Q: The target is glutaredoxin: MLQLHELFNKIDSEFIVFSQTICPYCDLAERTLKNNNLTFEVVNLDYEGDLRSKIVKETGHRTVPMIFDLRGRNPVFVGGSDNLLDYL
The starting design is a 67-residue minibinder: QSLIDAVKEAFERAGYTGMSEEEIEAMARRKFQRALDQGYSEAEARELVVENMAQLARLLRRYLQPQ
How does it sit on the target?

A: The structures and binding effects described here are all model predictions, and experiments might show something different. The binder's third helix lays Asn52, Gln55, Leu56, Leu59, Leu60 and Tyr63 across a surface formed by target Ile22, Pro24, Tyr25, Asp27, Leu28, Arg31 and Leu85. Binder loop residues Met19 and Leu64 also rest against target Arg31. From the second helix, Glu23 forms salt bridges with target Arg31 and Lys34, Lys31 pairs with target Asp27, and Gln38 hydrogen-bonds to target Thr21 and Tyr47.

Q: Each step mutates the binder and is compared with the parent sequence, the best design so far. What does p.Leu59Val do?

A: It brings a large predicted loss. Leu59 lies against target Pro24 and Tyr25, and with valine the binder cannot be placed reliably. Valine is shorter and less suited to a helix, and either property could matter.

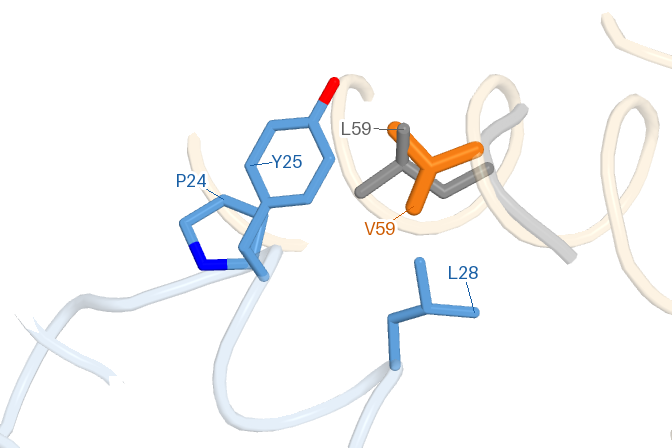
Binder p.Leu59Val, with the old side chain gray, the new one orange, and target Pro24, Tyr25 and Leu28 blue. In every panel, a dashed line is a polar contact in that particular model; only those that persist from model to model count as bonds in the text.

Q: What about p.Asn52Gln?

A: Predicted affinity falls sharply. Asn52 sits against target Ile22, while the variant has no dependable binding position. Glutamine keeps the amide, so its extra length may be the trouble.

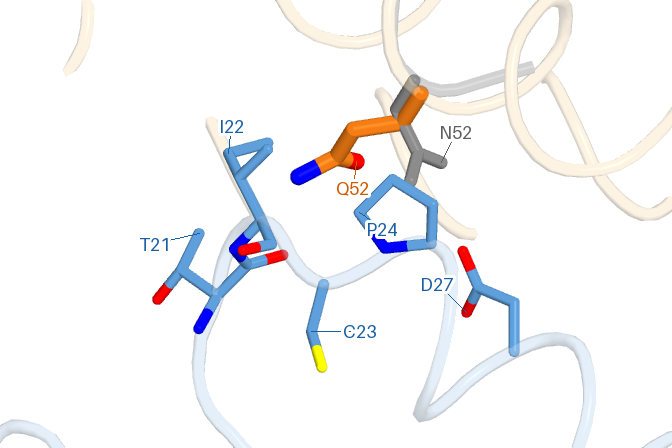
Binder p.Asn52Gln, overlaid on the earlier pose near target Ile22, Pro24 and Asp27.

Q: And p.Tyr63Met?

A: It comes out far behind in the prediction. Tyr63 covers target Leu28 and Leu85, and the complex becomes uncertain with methionine. A flexible chain probably covers these leucines less well than a broad ring.

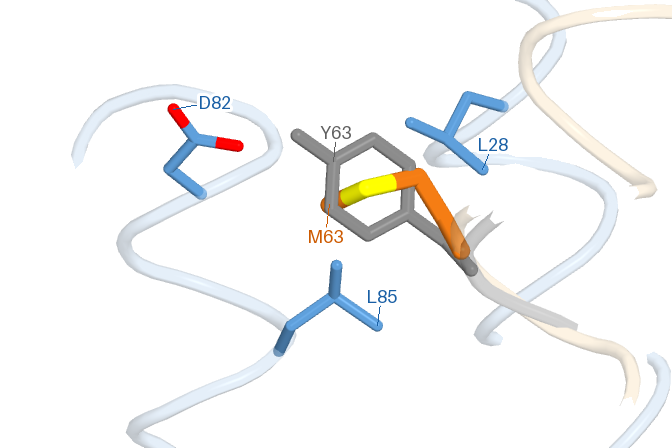
Binder p.Tyr63Met beside target Leu28, Asp82 and Leu85.

Q: How does p.Leu56Pro fare?

A: The predicted loss is large. Leu56 leans on target Asp27, and no convincing arrangement emerges with proline. Lacking a backbone amide hydrogen, proline likely disrupts the third helix.

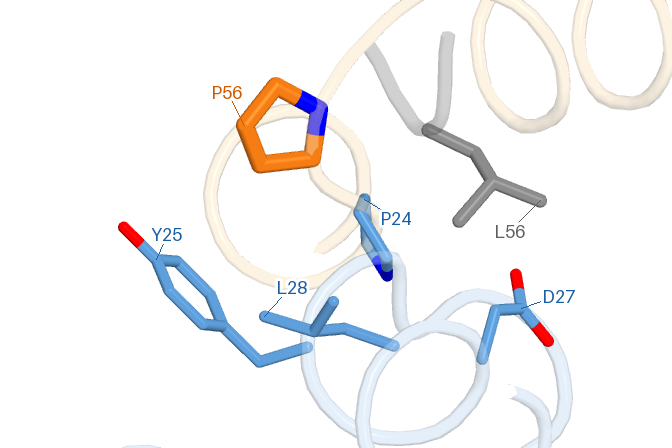
Binder p.Leu56Pro, overlaid on the earlier pose near target Pro24 and Asp27.

Q: What if p.Leu48Phe and p.Leu64Phe come together?

A: Predicted affinity falls steeply. Leu48, in the third helix, only grazes target Ile22, whereas Leu64 nestles against target Leu28, Arg31 and Thr32. The variant's placement is unreliable. The bulkier rings may fit poorly, but neither mutation can be singled out.

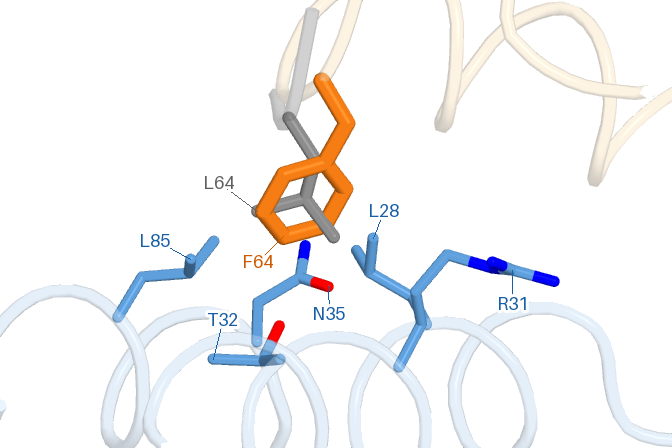
Binder p.Leu64Phe beside target Leu28, Arg31 and Thr32.

Q: What happens with p.Arg61Lys?

A: It comes out behind in the prediction. Neither side chain at this third-helix position keeps a lasting contact with the target, so the contacts do not explain the loss.

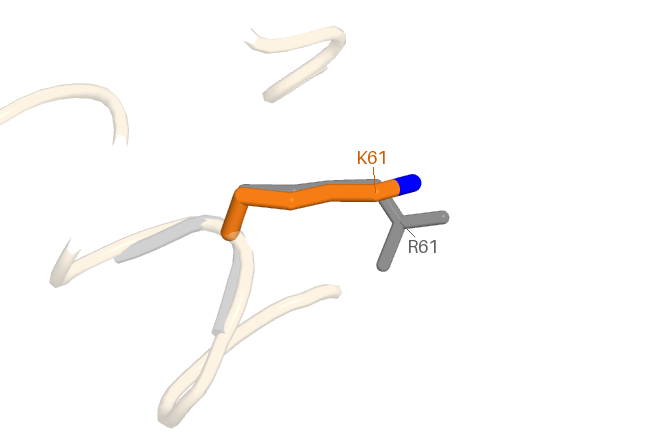
Binder p.Arg61Lys, with no target residue close enough to draw.

Q: And p.Leu48Gln?

A: That is a large predicted loss. Leu48 just brushes target Ile22, yet glutamine leaves the docking uncertain. So light a contact explains little, though the leucine might also support the binder's own fold.

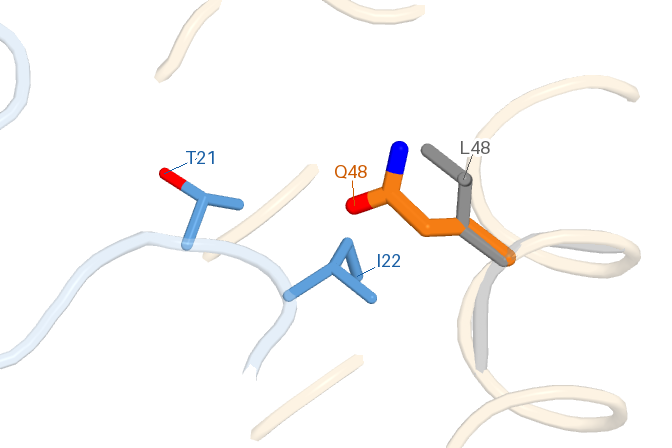
Binder p.Leu48Gln, overlaid on the earlier pose near target Thr21 and Ile22.

Q: How about p.Tyr40Phe with p.Leu59Val?

A: The pair gives a predicted loss. In a binder loop, Phe40 grazes target Thr21, where Tyr40 has no stable contact. Val59 keeps target Tyr25 but trades Pro24 for Leu28. The loss is milder than with p.Leu59Val alone, suggesting that Phe40 partly compensates.

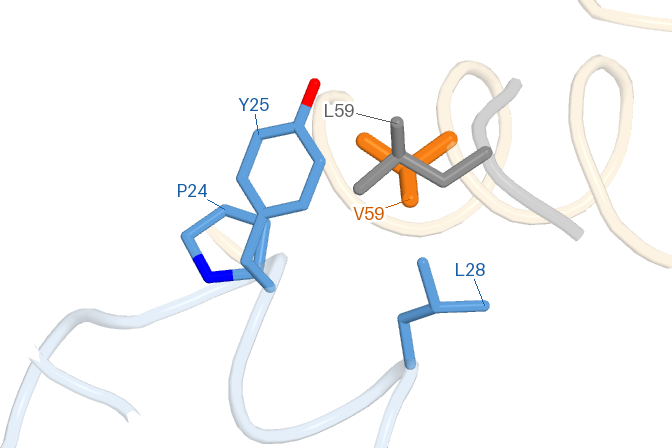
Binder p.Leu59Val beside target Pro24, Tyr25 and Leu28.

Q: What does p.Leu64Ser do?

A: Predicted affinity falls a long way. Leucine's packing against target Leu28, Arg31 and Thr32 gives way to a poorly defined complex. Small, polar serine presumably cannot cover the nonpolar parts of those side chains.

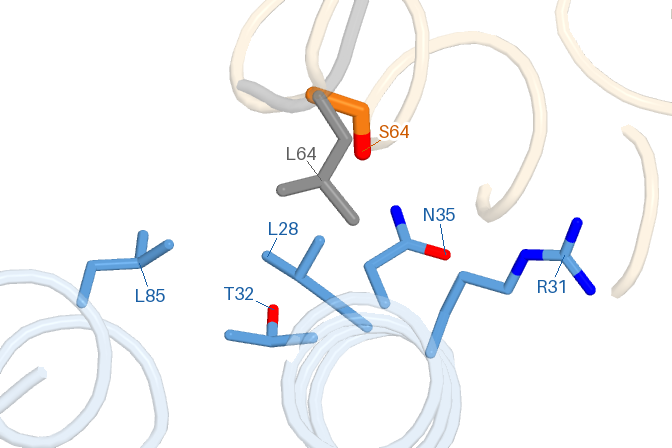
Binder p.Leu64Ser, overlaid on the earlier pose near target Leu28, Arg31 and Thr32.

Q: And p.Arg34Lys together with p.Leu64Ser?

A: This step lands far behind in the prediction. Arg34, in the binder's second helix, only skims target Thr21, and the variant again lacks a reliable placement. The serine causes a large loss by itself, so little can be said about the lysine.

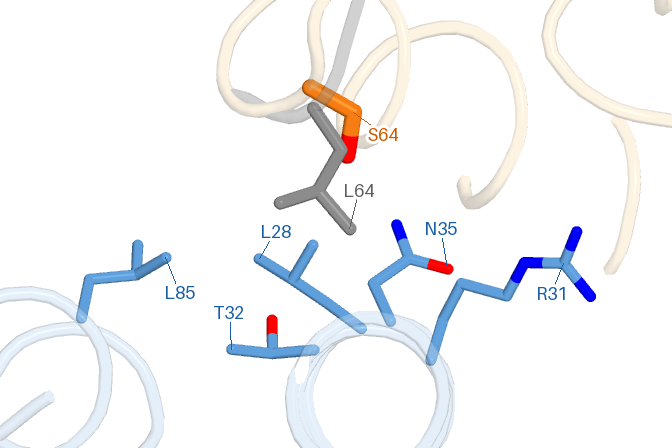
Binder p.Leu64Ser on the earlier pose, with target Leu28, Arg31 and Thr32.

Q: What about p.Asn52Asp?

A: It gives a predicted gain and joins the parent sequence. Asp52 still rests on target Ile22, although it lies near the like-charged target Asp27, and binder Gln38 stops packing against target Tyr47. Aspartate keeps asparagine's compact shape, which may preserve the fit, but these contacts do not explain the gain.

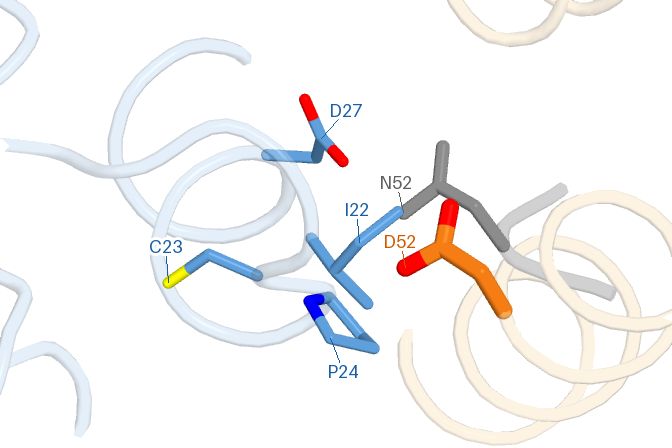
Binder p.Asn52Asp beside target Ile22, Pro24 and Asp27.

Q: How does p.Leu59Tyr compare with that parent sequence?

A: It suffers a large predicted loss. Tyr59 keeps leucine's contacts with target Pro24 and Tyr25 and adds Leu28, so touching more does not ensure a better fit. Since valine also loses, this site seems to prefer leucine's size and shape.

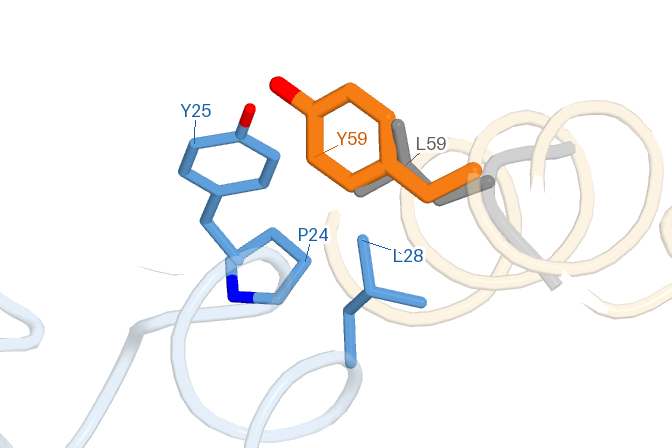
Binder p.Leu59Tyr beside target Pro24, Tyr25 and Leu28.

Q: What of p.Arg13Glu with p.Asp52Gly?

A: Predicted affinity falls. Position 13, in the binder's first helix, has no lasting target contact either way. Gly52 gives up target Ile22 and merely brushes Pro24, while binder Gln38 regains its packing against target Tyr47. Losing the side chain at 52 is a plausible cause, but the mutations are not separated.

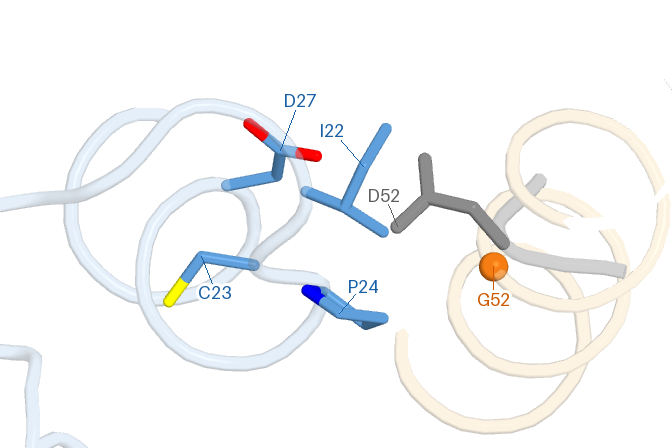
Binder p.Asp52Gly beside target Ile22, Pro24 and Asp27.

Q: And p.Asp52Lys?

A: It comes out far behind in the prediction. Lysine might seem a natural partner for target Asp27, but where aspartate sits against target Ile22, this variant finds no trustworthy position. As with glutamine, the side chain may be too long.

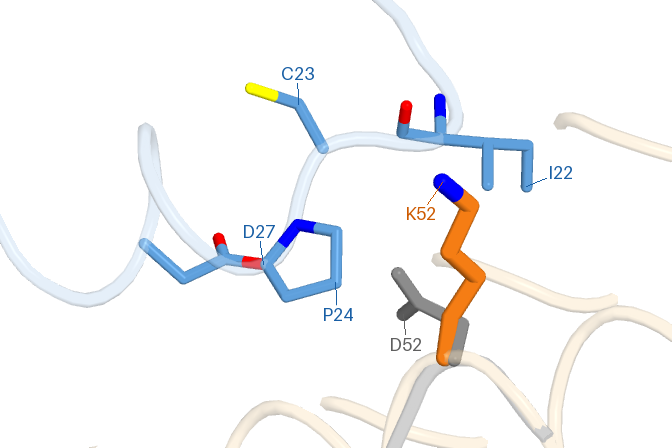
Binder p.Asp52Lys, overlaid on the earlier pose near target Ile22 and Asp27.

Q: What does p.Leu56Val do?

A: Predicted affinity rises, and Val56 is carried forward alongside Asp52. Valine keeps leucine's contact with target Asp27 and also meets Pro24. Branching close to the backbone may place a methyl group snugly against that proline ring.

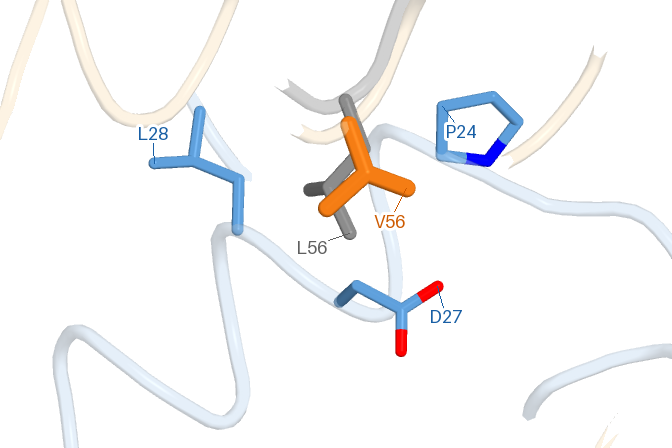
Binder p.Leu56Val beside target Pro24, Asp27 and Leu28.

Q: With Val56 in place, how does p.Asp52Lys fare?

A: The predicted loss is again large. The binder docks differently, and Lys52 hydrogen-bonds to the backbone of target Leu88 instead of resting on target Ile22. That shift fits the idea that the original site does not accommodate lysine.

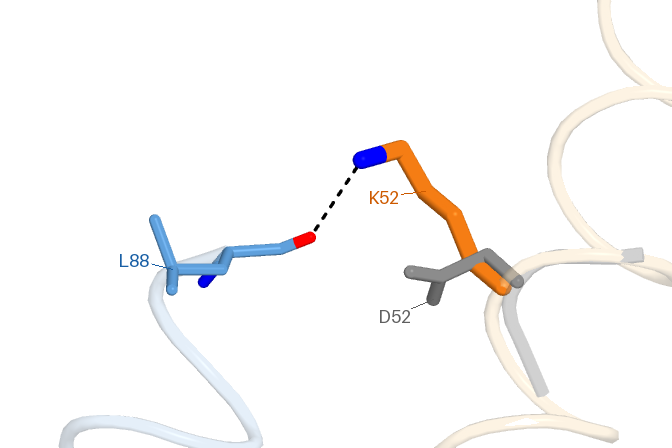
Binder p.Asp52Lys near target Leu88, with the old binder overlaid on the new pose.

Q: What about p.Ala35Ile with p.Tyr63Phe?

A: The pair comes out ahead in the prediction, and both enter the parent sequence. In the second helix, Ala35 hardly reaches target Thr21, whereas Ile35 presses against target Ile22, as binder Leu48 now does too. Phe63 keeps the ring against target Leu28 and Leu85 without the hydroxyl. Better nonpolar packing at either site could be responsible.

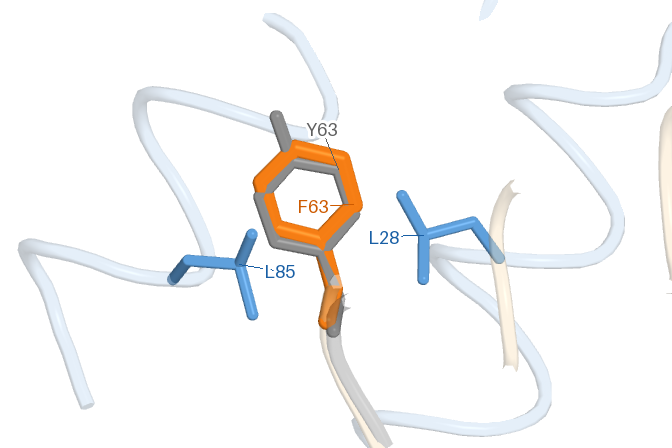
Binder p.Tyr63Phe beside target Leu28 and Leu85.

Q: And p.Arg34Asn?

A: Predicted affinity is essentially unchanged, so the parent sequence keeps Arg34. Both side chains only skim target Thr21, suggesting that this position adds little to the interface.

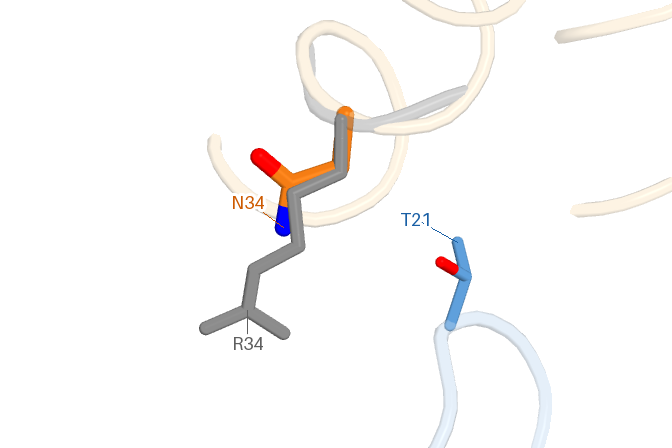
Binder p.Arg34Asn beside target Thr21.

Q: What happens with p.Lys31Arg?

A: Predicted affinity falls sharply. The arginine keeps lysine's salt bridge to target Asp27, and also lies against target Thr21 and hydrogen-bonds to its backbone. These contacts do not account for the loss, though the bulkier charged group may be harder to accommodate.

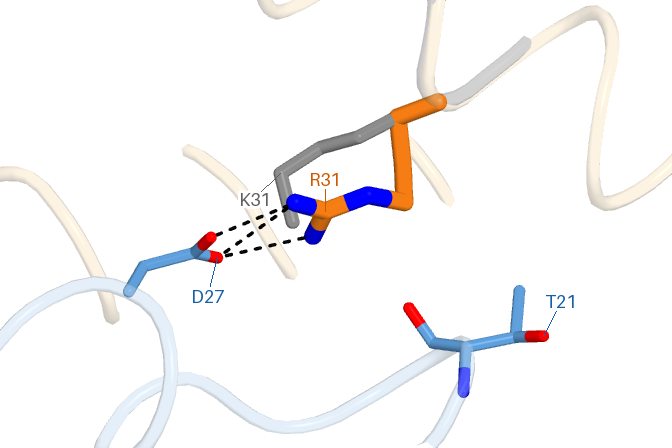
Binder p.Lys31Arg beside target Thr21 and Asp27.

Q: Which design is best overall?

A: The one carrying p.Ala35Ile, p.Asn52Asp, p.Leu56Val and p.Tyr63Phe comes out far ahead of the start in the prediction, with a confidently modelled interface. Its sequence is: QSLIDAVKEAFERAGYTGMSEEEIEAMARRKFQRILDQGYSEAEARELVVEDMAQVARLLRRFLQPQ

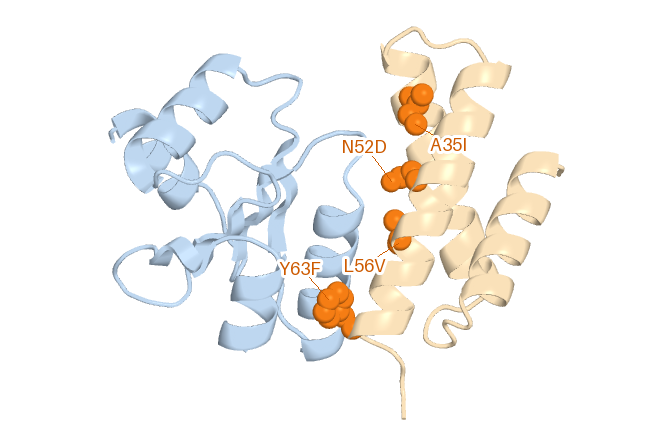
The whole final complex, with the target pale blue, the binder pale orange, and side chains that differ from the start as orange spheres.

Q: What does this target want from a binder?

A: The predictions favor a closely fitted nonpolar face along the binder's third helix and the loop after it. That means valine at 56 against target Pro24, leucine at 59 against target Pro24 and Tyr25, an aromatic ring at 63 over target Leu28 and Leu85, and leucine at 64 against target Leu28, Arg31 and Thr32. Around target Ile22, they favor a compact aspartate at 52 and leucine at 48. Isoleucine at 35 packs there too, though its gain appears only jointly with Phe63.

On the second helix, lysine is preferred to arginine at 31 as the partner for target Asp27. Binder Glu23 and Gln38 supply further polar contacts, and Met19 and Leu60 further packing, but no step tests them.

The predictions argue against proline at 56, longer side chains at 52, valine or tyrosine at 59, methionine at 63, and polar replacements at 48 or 64. They also disfavor lysine at 61, despite its lack of a lasting target contact. Overall, they seem to reward a side chain's fit more than the number of residues it touches.